The target is the bacterial pyrroloquinoline quinone biosynthesis peptide chaperone PqqD.

Target sequence: MSVDLNSRPRFAAGCRMAENNNQHVLLMPERALRLNGPSLEIVSRCDGKHTVAQIVGELQLLYSKAEPRKVEQDILGYLALLQKERALDFEP

Starting nanobody sequence: EVQLVESGGGVVQPGGSLRLSCAASGFTFSSYAMSWVRQAPGKGPEWVSWIMFGEALLFYADSVKGRFTISRDNSKNTLYLQMNSLRPEDTALYYCARDVMGAEEGPGPYSSQGTLVTVSS

Folding the sequences together gives this model.
Amino acid sequence: MSVDLNSRPRFAAGCRMAENNNQHVLLMPERALRLNGPSLEIVSRCDGKHTVAQIVGELQLLYSKAEPRKVEQDILGYLALLQKERALDFEP
Amino acid sequence: EVQLVESGGGVVQPGGSLRLSCAASGFTFSSYAMSWVRQAPGKGPEWVSWIMFGEALLFYADSVKGRFTISRDNSKNTLYLQMNSLRPEDTALYYCARDVMGAEEGPGPYSSQGTLVTVSS
């Protein structure tokens, strides 16, 4: 896990959110990723202003039936995957 | 080499149930989100459900919510889809896929070949 809880994810260059026919997507230079349910909630908060910790806390409230530690692990893993896919940069 | 091999398809009457399995090899299964995708005759792919590696965050398309249950067993490198209360419109070729969220176009290089589910009297 390389994602720091105090860092602030934002969209990498060339990436932006879009919506087509009620389907949210993260647009990237060479593809688009579908955003739905938890992935939409996470990516919509990647604005360079929310810390990862804030994203985790807000999602834990939204998905309160799930074990909070497992929600955190899933968010950290998802953000790390998006970083690996060059969709996000993380600000201090 | 990444391999995903699905099973459990077949012919079932409306209202019936099927359980699909997807066996994974060639990668660290527990480090990836996994998806079930279906493609009905004459239609484009529909992302039916996905599940994060830790199983806390997951998604269902509105068309299957309440009837289908996605799950995974990371110790067996296996993804599952329990399909209950099946309807004729659920008839499709079902694939599993390793991806972040799925692409807008068909299966990527990390998807299975598909198993046919036919819901018919």
């Amino acid at each position: 896990m390389s994602v720091d809880l105090n860092s602030r994810p934002r969209f990498a260059a060339g990436c932006r959110m879009a919506e087509n026919n009620n389907q949210h997507v993260l647009l990237m230079p060479e593809r688009a990723l579908r955003l739905n349910g938890p992935s939409l909630e996470i990516v919509s908060r990647c604005d360079g202003k929310h810390t990862v910790a804030q994203i985790v806390g807000e999602l834990q409230l939204l998905y309160s039936k799930a074990e909070p530690r497992k929600v955190e692990q899933d968010i950290l893993g998802y953000l790390a995957l998006l970083q690996k896919e060059r969709a996000l940069d993380f600000e201090p | 080499e990444v391999q995903l091999v699905e099973s459990g398809g077949g012919v079932v009457q409306p209202g019936g149930s099927l359980r699909l399995s997807c066996a994974a090899s060639g990668f660290t299964f527990s480090s990836y989100a996994m998806s079930w995708v279906r493609q009905a005759p004459g239609k484009g792919p529909e992302w039916v459900s996905w599940i994060m590696f830790g199983e806390a965050l997951l998604f269902y398309a509105d068309s299957v919510k309440g009837r289908f249950t996605i799950s995974r067993d990371n110790s067996k490198n296996t993804l599952y889809l329990q399909m209950n209360s099946l309807r004729p419109e659920d008839t499709a070729l079902y694939y599993c896929a390793r991806d972040v969220m799925g692409a807008e176009e068909g299966p990527g290089p990390y998807s299975s070949q598909g198993t046919l589910v036919t819901v018919s009297s």

All structures and changes in binding described here are computed predictions, not measurements.

## Mutant 1

F53→Q replaces a binder ring that rests against target D74 and G77. The mutant ranks about level with the starting design, which remains the incumbent. Glutamine only grazes those residues and target Y78, so the ring's packing appears dispensable.

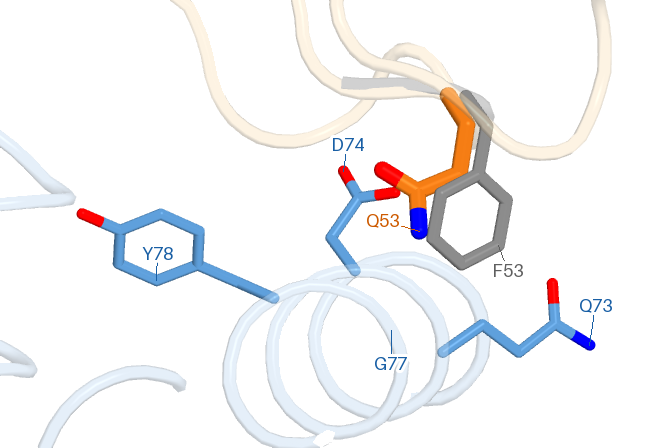
F53→Q near target D74, G77 and Y78, with the old side chain gray, the new one orange and target residues blue. Throughout, dashed lines are the polar contacts of just the one model drawn; the text counts only contacts that most of the models share.

## Mutant 2

L57→V shortens a leucine nestled among target P38, Y63, V71 and D74. F59→T and E104→D alter residues touching target N36 and A32, respectively. The combination scores far below the incumbent. Valine keeps the leucine's partners, threonine shifts to target P38, and aspartate finds no stable contact. Binder A56 also loses its backbone hydrogen bond to target D74. The shorter side chains may fit more loosely, though no single mutation can be blamed.

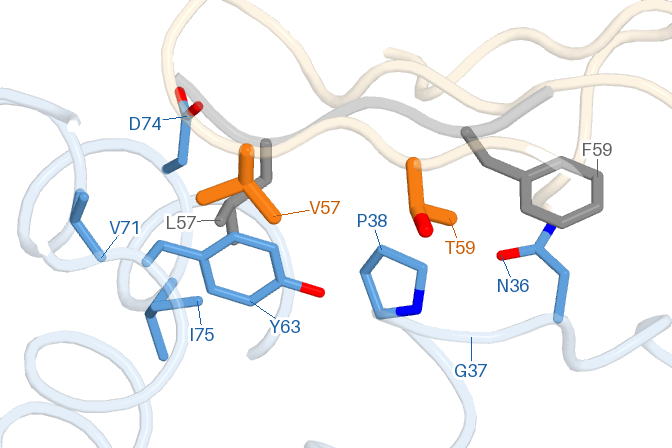
L57→V and F59→T beside target N36, P38, Y63, V71 and D74.

## Mutant 3

F53→P removes the ring from target D74 and G77, while M101→G removes a side chain lying on target L33 and Y78. The pair comes out ahead in the prediction and becomes the incumbent. Proline makes little contact, but the backbones of binder G101 and E55 gain hydrogen bonds to target S39 and D74, respectively. Proline restricts a backbone and glycine frees it, so together they may help the loops settle.

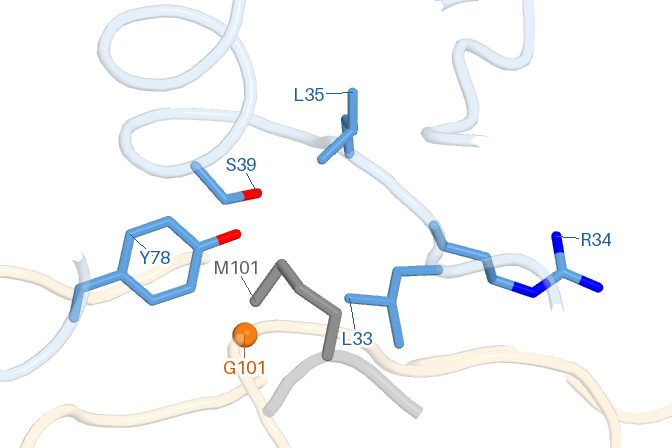
M101→G near target L33, S39 and Y78.

## Mutant 4

W50→N removes a tryptophan that hydrogen-bonds to target N36 and covers P38 and S39. A56→F enlarges an alanine against target K70 and V71, and G101→Q replaces the glycine bonded to target S39. This mutant ranks far worse. The binder shifts position, its N50 and Q101 make only glancing contact, and F56 no longer meets target V71. Both lost aromatic packing and crowding could contribute.

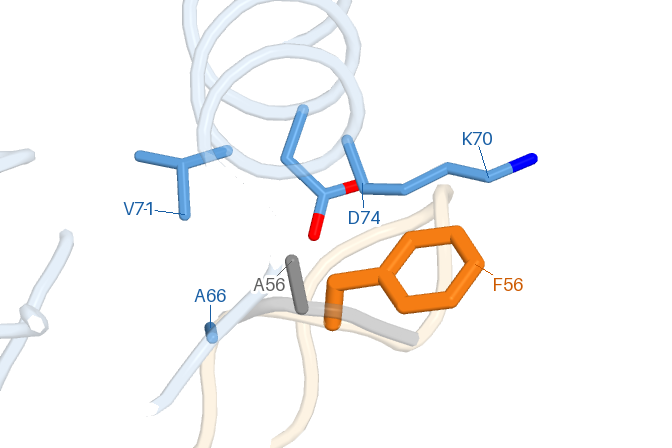
A56→F among target K70, V71 and D74.

## Mutant 5

E55→N and L57→F change residues whose backbones bond to target D74, the leucine also touching target P38, Y63 and V71. E104→F replaces a glutamate skimming target strand R31–R34. The result is predicted to bind far worse. Binder N55 loses the backbone bond, although F57 reaches farther, to target I42, L59 and I75, and F104 meets target V25 and A32. Wider hydrophobic contact apparently does not ensure a better fit.

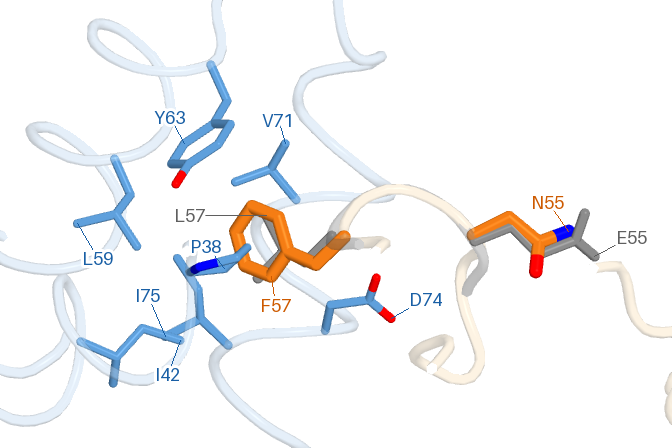
L57→F and E55→N with target P38, I42, L59, D74 and I75.

## Mutant 6

A103→G trims a residue that brushes target L33 and R34. The prediction is essentially unchanged, and alanine stays. Glycine forms a main-chain hydrogen bond with target R34, a gain perhaps offset by added flexibility.

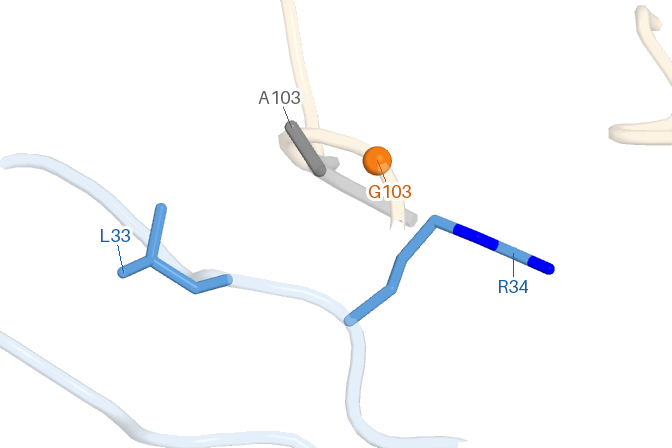
A103→G beside target L33 and R34.

## Mutant 7

P53→R replaces a proline in light contact with target D74. The mutant scores below the incumbent. Arginine merely skims target Q73, D74 and G77, and binder E55 loses its backbone bond to D74. Proline may therefore matter more for loop shape than for direct contact.

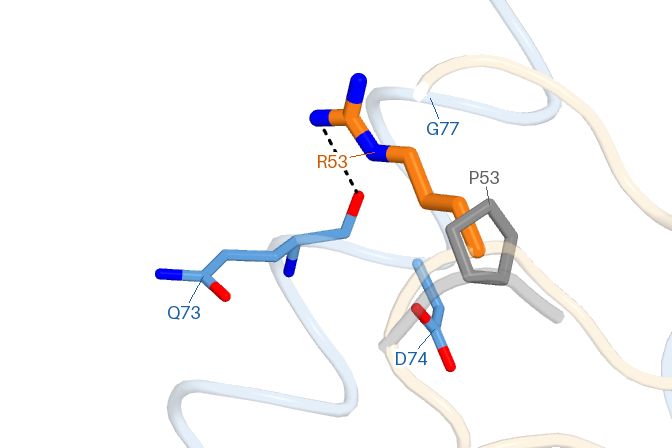
P53→R near target Q73, D74 and G77.

## Mutant 8

E55→R and L57→I alter residues with backbone bonds to target D74, including the leucine against target P38, Y63 and V71. G101→D replaces the glycine bonded to target S39. Together they come out behind in the prediction. Binder R55 lies near target K70, and binder D101 near target E85, so repulsion between like charges is a plausible cause. Isoleucine also trades target V71 for I75.

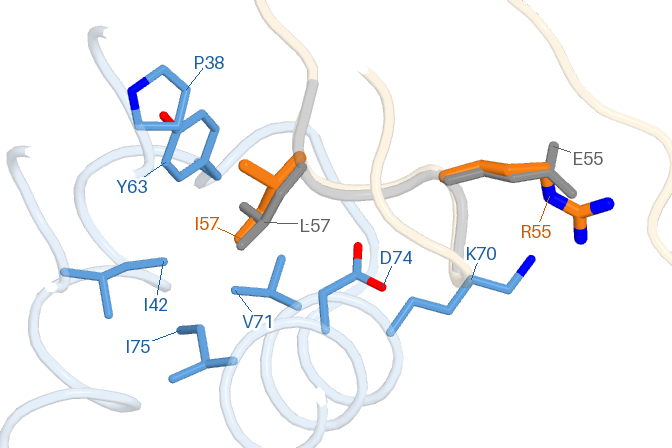
L57→I and E55→R among target P38, K70, V71, D74 and I75.

## Mutant 9

F59→H exchanges the ring on target N36 for a smaller, polar one. It ranks about the same and is not retained. Histidine keeps that contact and adds target G37 and P38, suggesting that this site tolerates polarity.

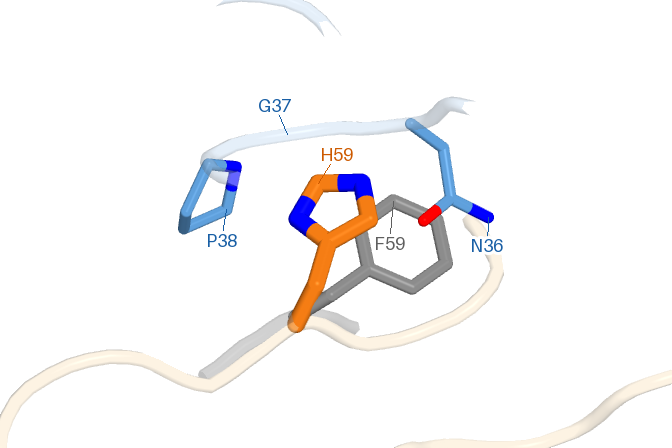
F59→H beside target N36, G37 and P38.

## Mutant 10

A56→G removes the methyl group touching target K70 and V71. V100→R replaces a valine on target Y78 and L81, and E104→P changes a residue loosely adjoining target R31–R34. The mutant ranks worse. Glycine keeps its backbone bond but loses the packing, and proline has no lasting contact. Arginine forms a salt bridge with target E85 but also approaches the positive target R31, which may cancel the benefit.

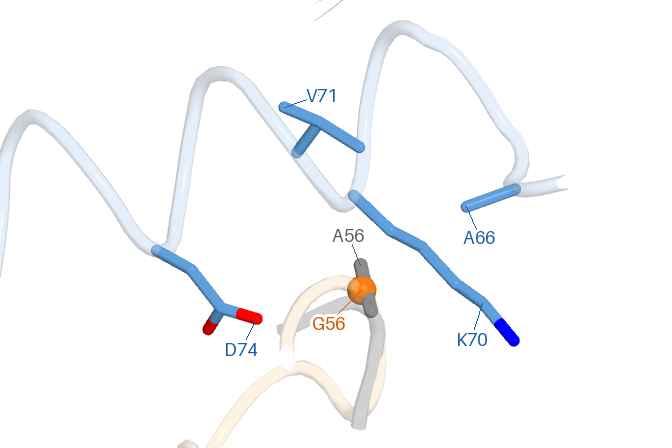
A56→G near target K70, V71 and D74.

## Mutant 11

A33→M lengthens a binder residue that has no stable target contact. This mutant is predicted to bind better and takes over as the incumbent. Methionine reaches target Y78, while neighboring binder Y32 gains packing with target L81 and a hydrogen bond to K84. The flexible, nonpolar side chain probably fills unused space beside the target helix.

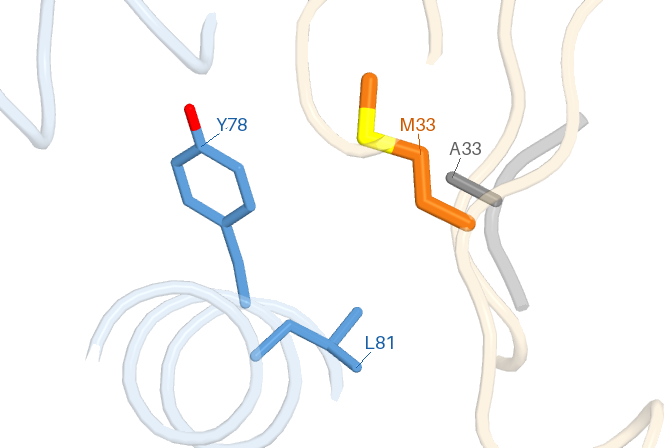
A33→M beside target Y78 and L81.

## Mutant 12

G101→L replaces a glycine whose backbone now pairs with that of target R34. It scores below the incumbent. Leucine contacts target L33, L81 and L82, but the pairing disappears, along with binder Y32's new contacts and the bond from binder E55 to target D74. Accommodating a side chain here seems to disturb the wider interface.

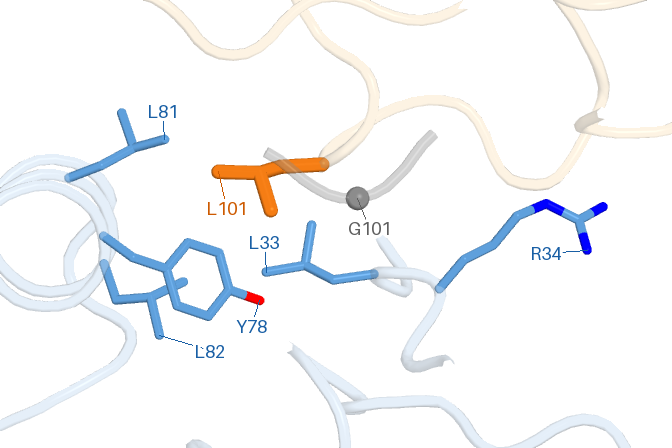
G101→L among target L33, R34, L81 and L82.

## Mutant 13

F59→E puts a charge in place of the ring on target N36, and D99→Y changes a residue with no consistent target partner. The pair comes out far behind in the prediction. Glutamate hydrogen-bonds to target S39 and tyrosine meets target L81, while binder Y32 loses target L81 and K84. These exchanges do not clearly explain so large a drop.

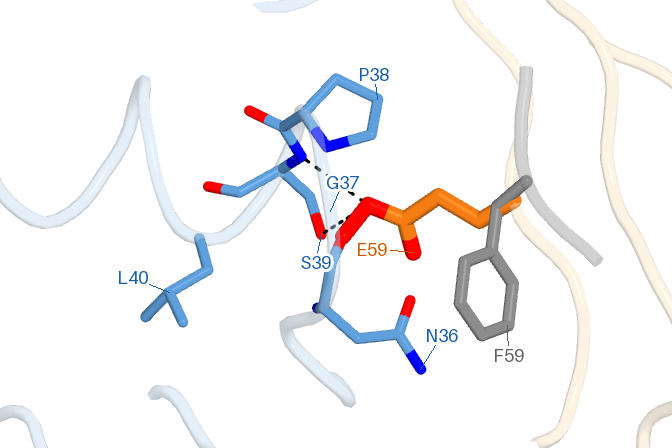
F59→E beside target N36, G37, P38 and S39.

## Mutant 14

G54→H and A56→H enlarge small residues whose backbones bond to target D74, the alanine also resting on target K70 and V71. The mutant is predicted to bind worse. The backbone bonds survive, binder H54 adds hydrogen bonds to target Q73 and D74, and binder H56 reaches target A66 and E67. The contacts give no obvious cause, though bulky rings could strain this turn.

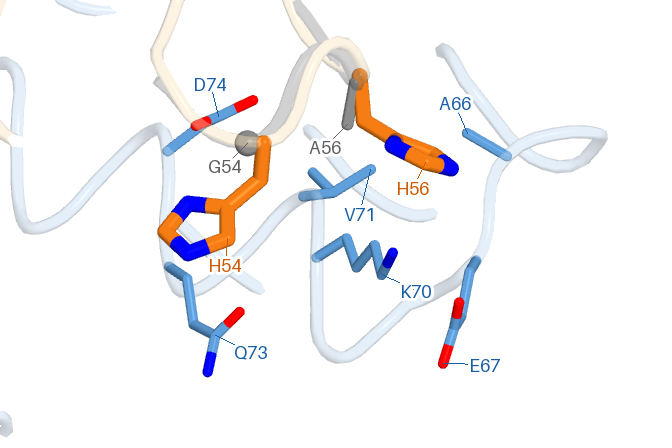
A56→H and G54→H near target A66, E67, K70, Q73 and D74.

## Mutant 15

A56→M alone replaces the alanine against target K70 and V71. It ranks far worse. Methionine preserves the local contacts and adds target A66, but binder V100 loses target L81. A long side chain at this position may nudge the whole binder out of its preferred seat.

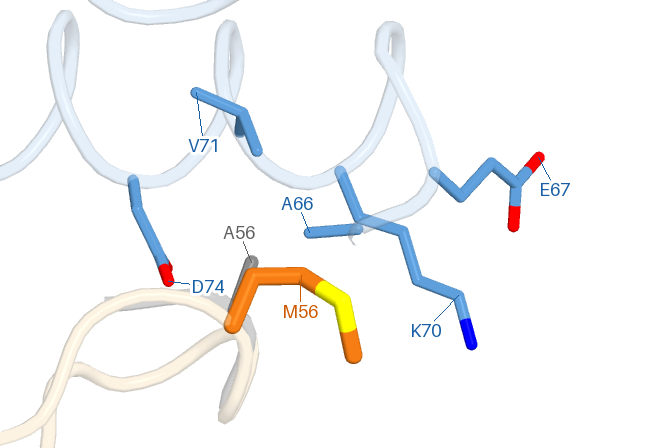
A56→M among target A66, K70, V71 and D74.

## Mutant 16

F59→N replaces the ring on target N36, V100→A shortens a valine touching target L33, L81 and E85, and G108→D changes a residue without stable target contact. The mutant scores above the incumbent and succeeds it.

Asparagine hydrogen-bonds to target N36 and touches P38, alanine retains only target E85, and binder D108 remains unengaged. Target R34 gains a salt bridge with binder D99, and its backbone partner switches from binder G101 to G102. Better polar pairing may explain the gain, but the mutations' contributions cannot be separated.

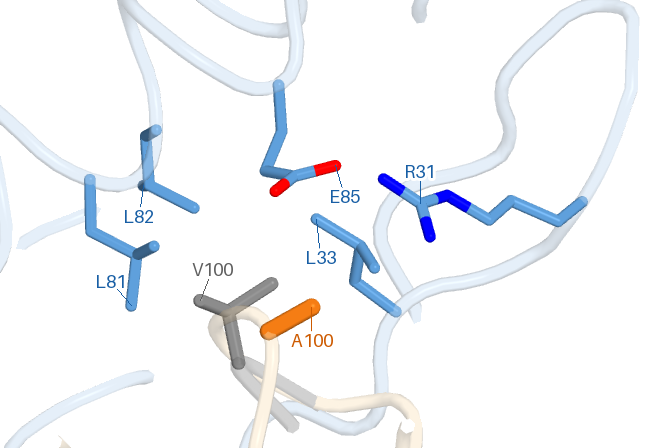
V100→A near target L33, L81 and E85.

## Mutant 17

G101→S adds a small side chain where glycine lightly contacts target L33, R34, Y78, L81 and L82. Predicted binding is far worse. Serine only brushes target L81, and binder W47, W50 and A100 lose their packing with target N36, S39 and E85, respectively. The loop probably needs the compactness or unusual backbone angles of glycine.

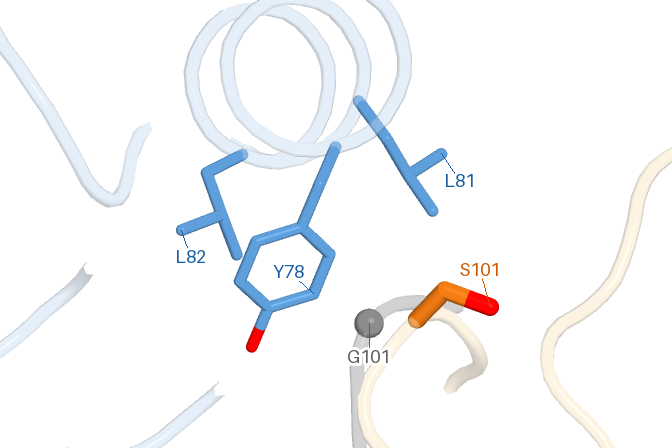
G101→S near target Y78, L81 and L82.

## Mutant 18

M33→A removes the methionine on target Y78 and L81, N59→F replaces the asparagine bonded to target N36, and A103→G trims a residue skirting target R31–R34. The mutant scores far below the incumbent. Binder A33 loses contact, F59 packs without the hydrogen bond, and G103 only grazes target R34, whose salt bridge with binder D99 breaks. Since A103→G was neutral in an earlier background, the two reversions are the likelier cause.

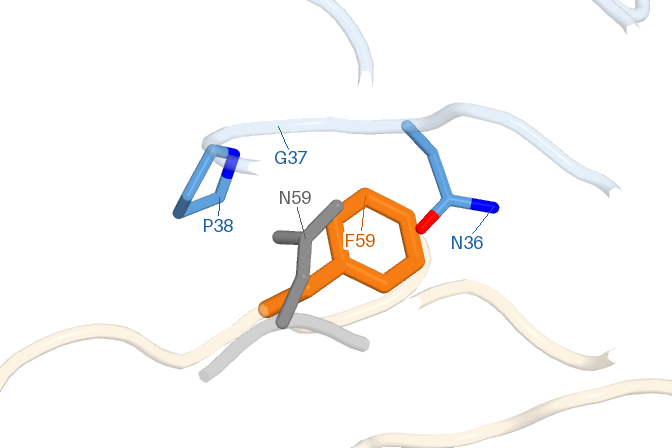
N59→F beside target N36, G37 and P38.

## What the target favors

The best design is mutant 16, which ranks far better than the start and carries A33→M, F53→P, F59→N, V100→A, M101→G and G108→D.

Final sequence: EVQLVESGGGVVQPGGSLRLSCAASGFTFSSYMMSWVRQAPGKGPEWVSWIMPGEALLNYADSVKGRFTISRDNSKNTLYLQMNSLRPEDTALYYCARDAGGAEEGPDPYSSQGTLVTVSS

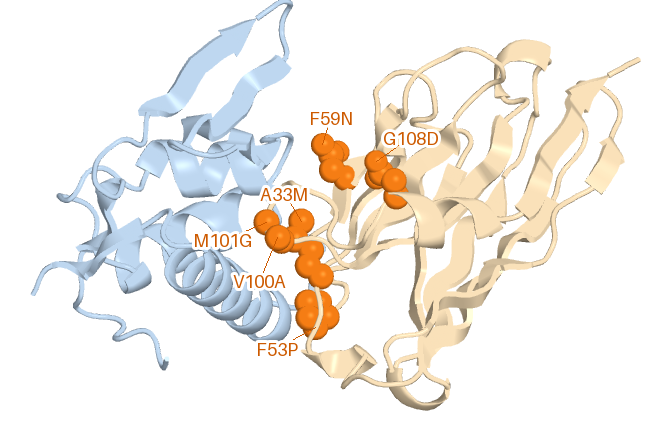
The final complex, with the target pale blue, the binder pale orange and side chains that differ from the start as orange spheres.

The predictions favor a compact turn at binder positions 54–57 that offers its backbone to target D74, probably helped by proline at binder position 53. Alanine suits position 56, against target K70 and V71. Leucine remains the choice at 57, although its replacements appear only alongside other mutations.

Target Y78 and L81 favor the nonpolar reach of binder M33. Around target N36 and P38, the preferred design combines the broad ring of binder W50 with the hydrogen-bonding amide of N59. Along the target strand, it keeps binder position 100 small and 101 as glycine, while the acidic D99 and E104 and the backbone of G102 engage target R34.

The predictions discourage bulk at binder position 56, side chains at 101, and like charges near target K70, R31 or E85, although the best design tolerates its own E105 near the last. Added contacts often fail to improve the ranking, so preserving loop shape and backbone hydrogen bonds appears the better guide.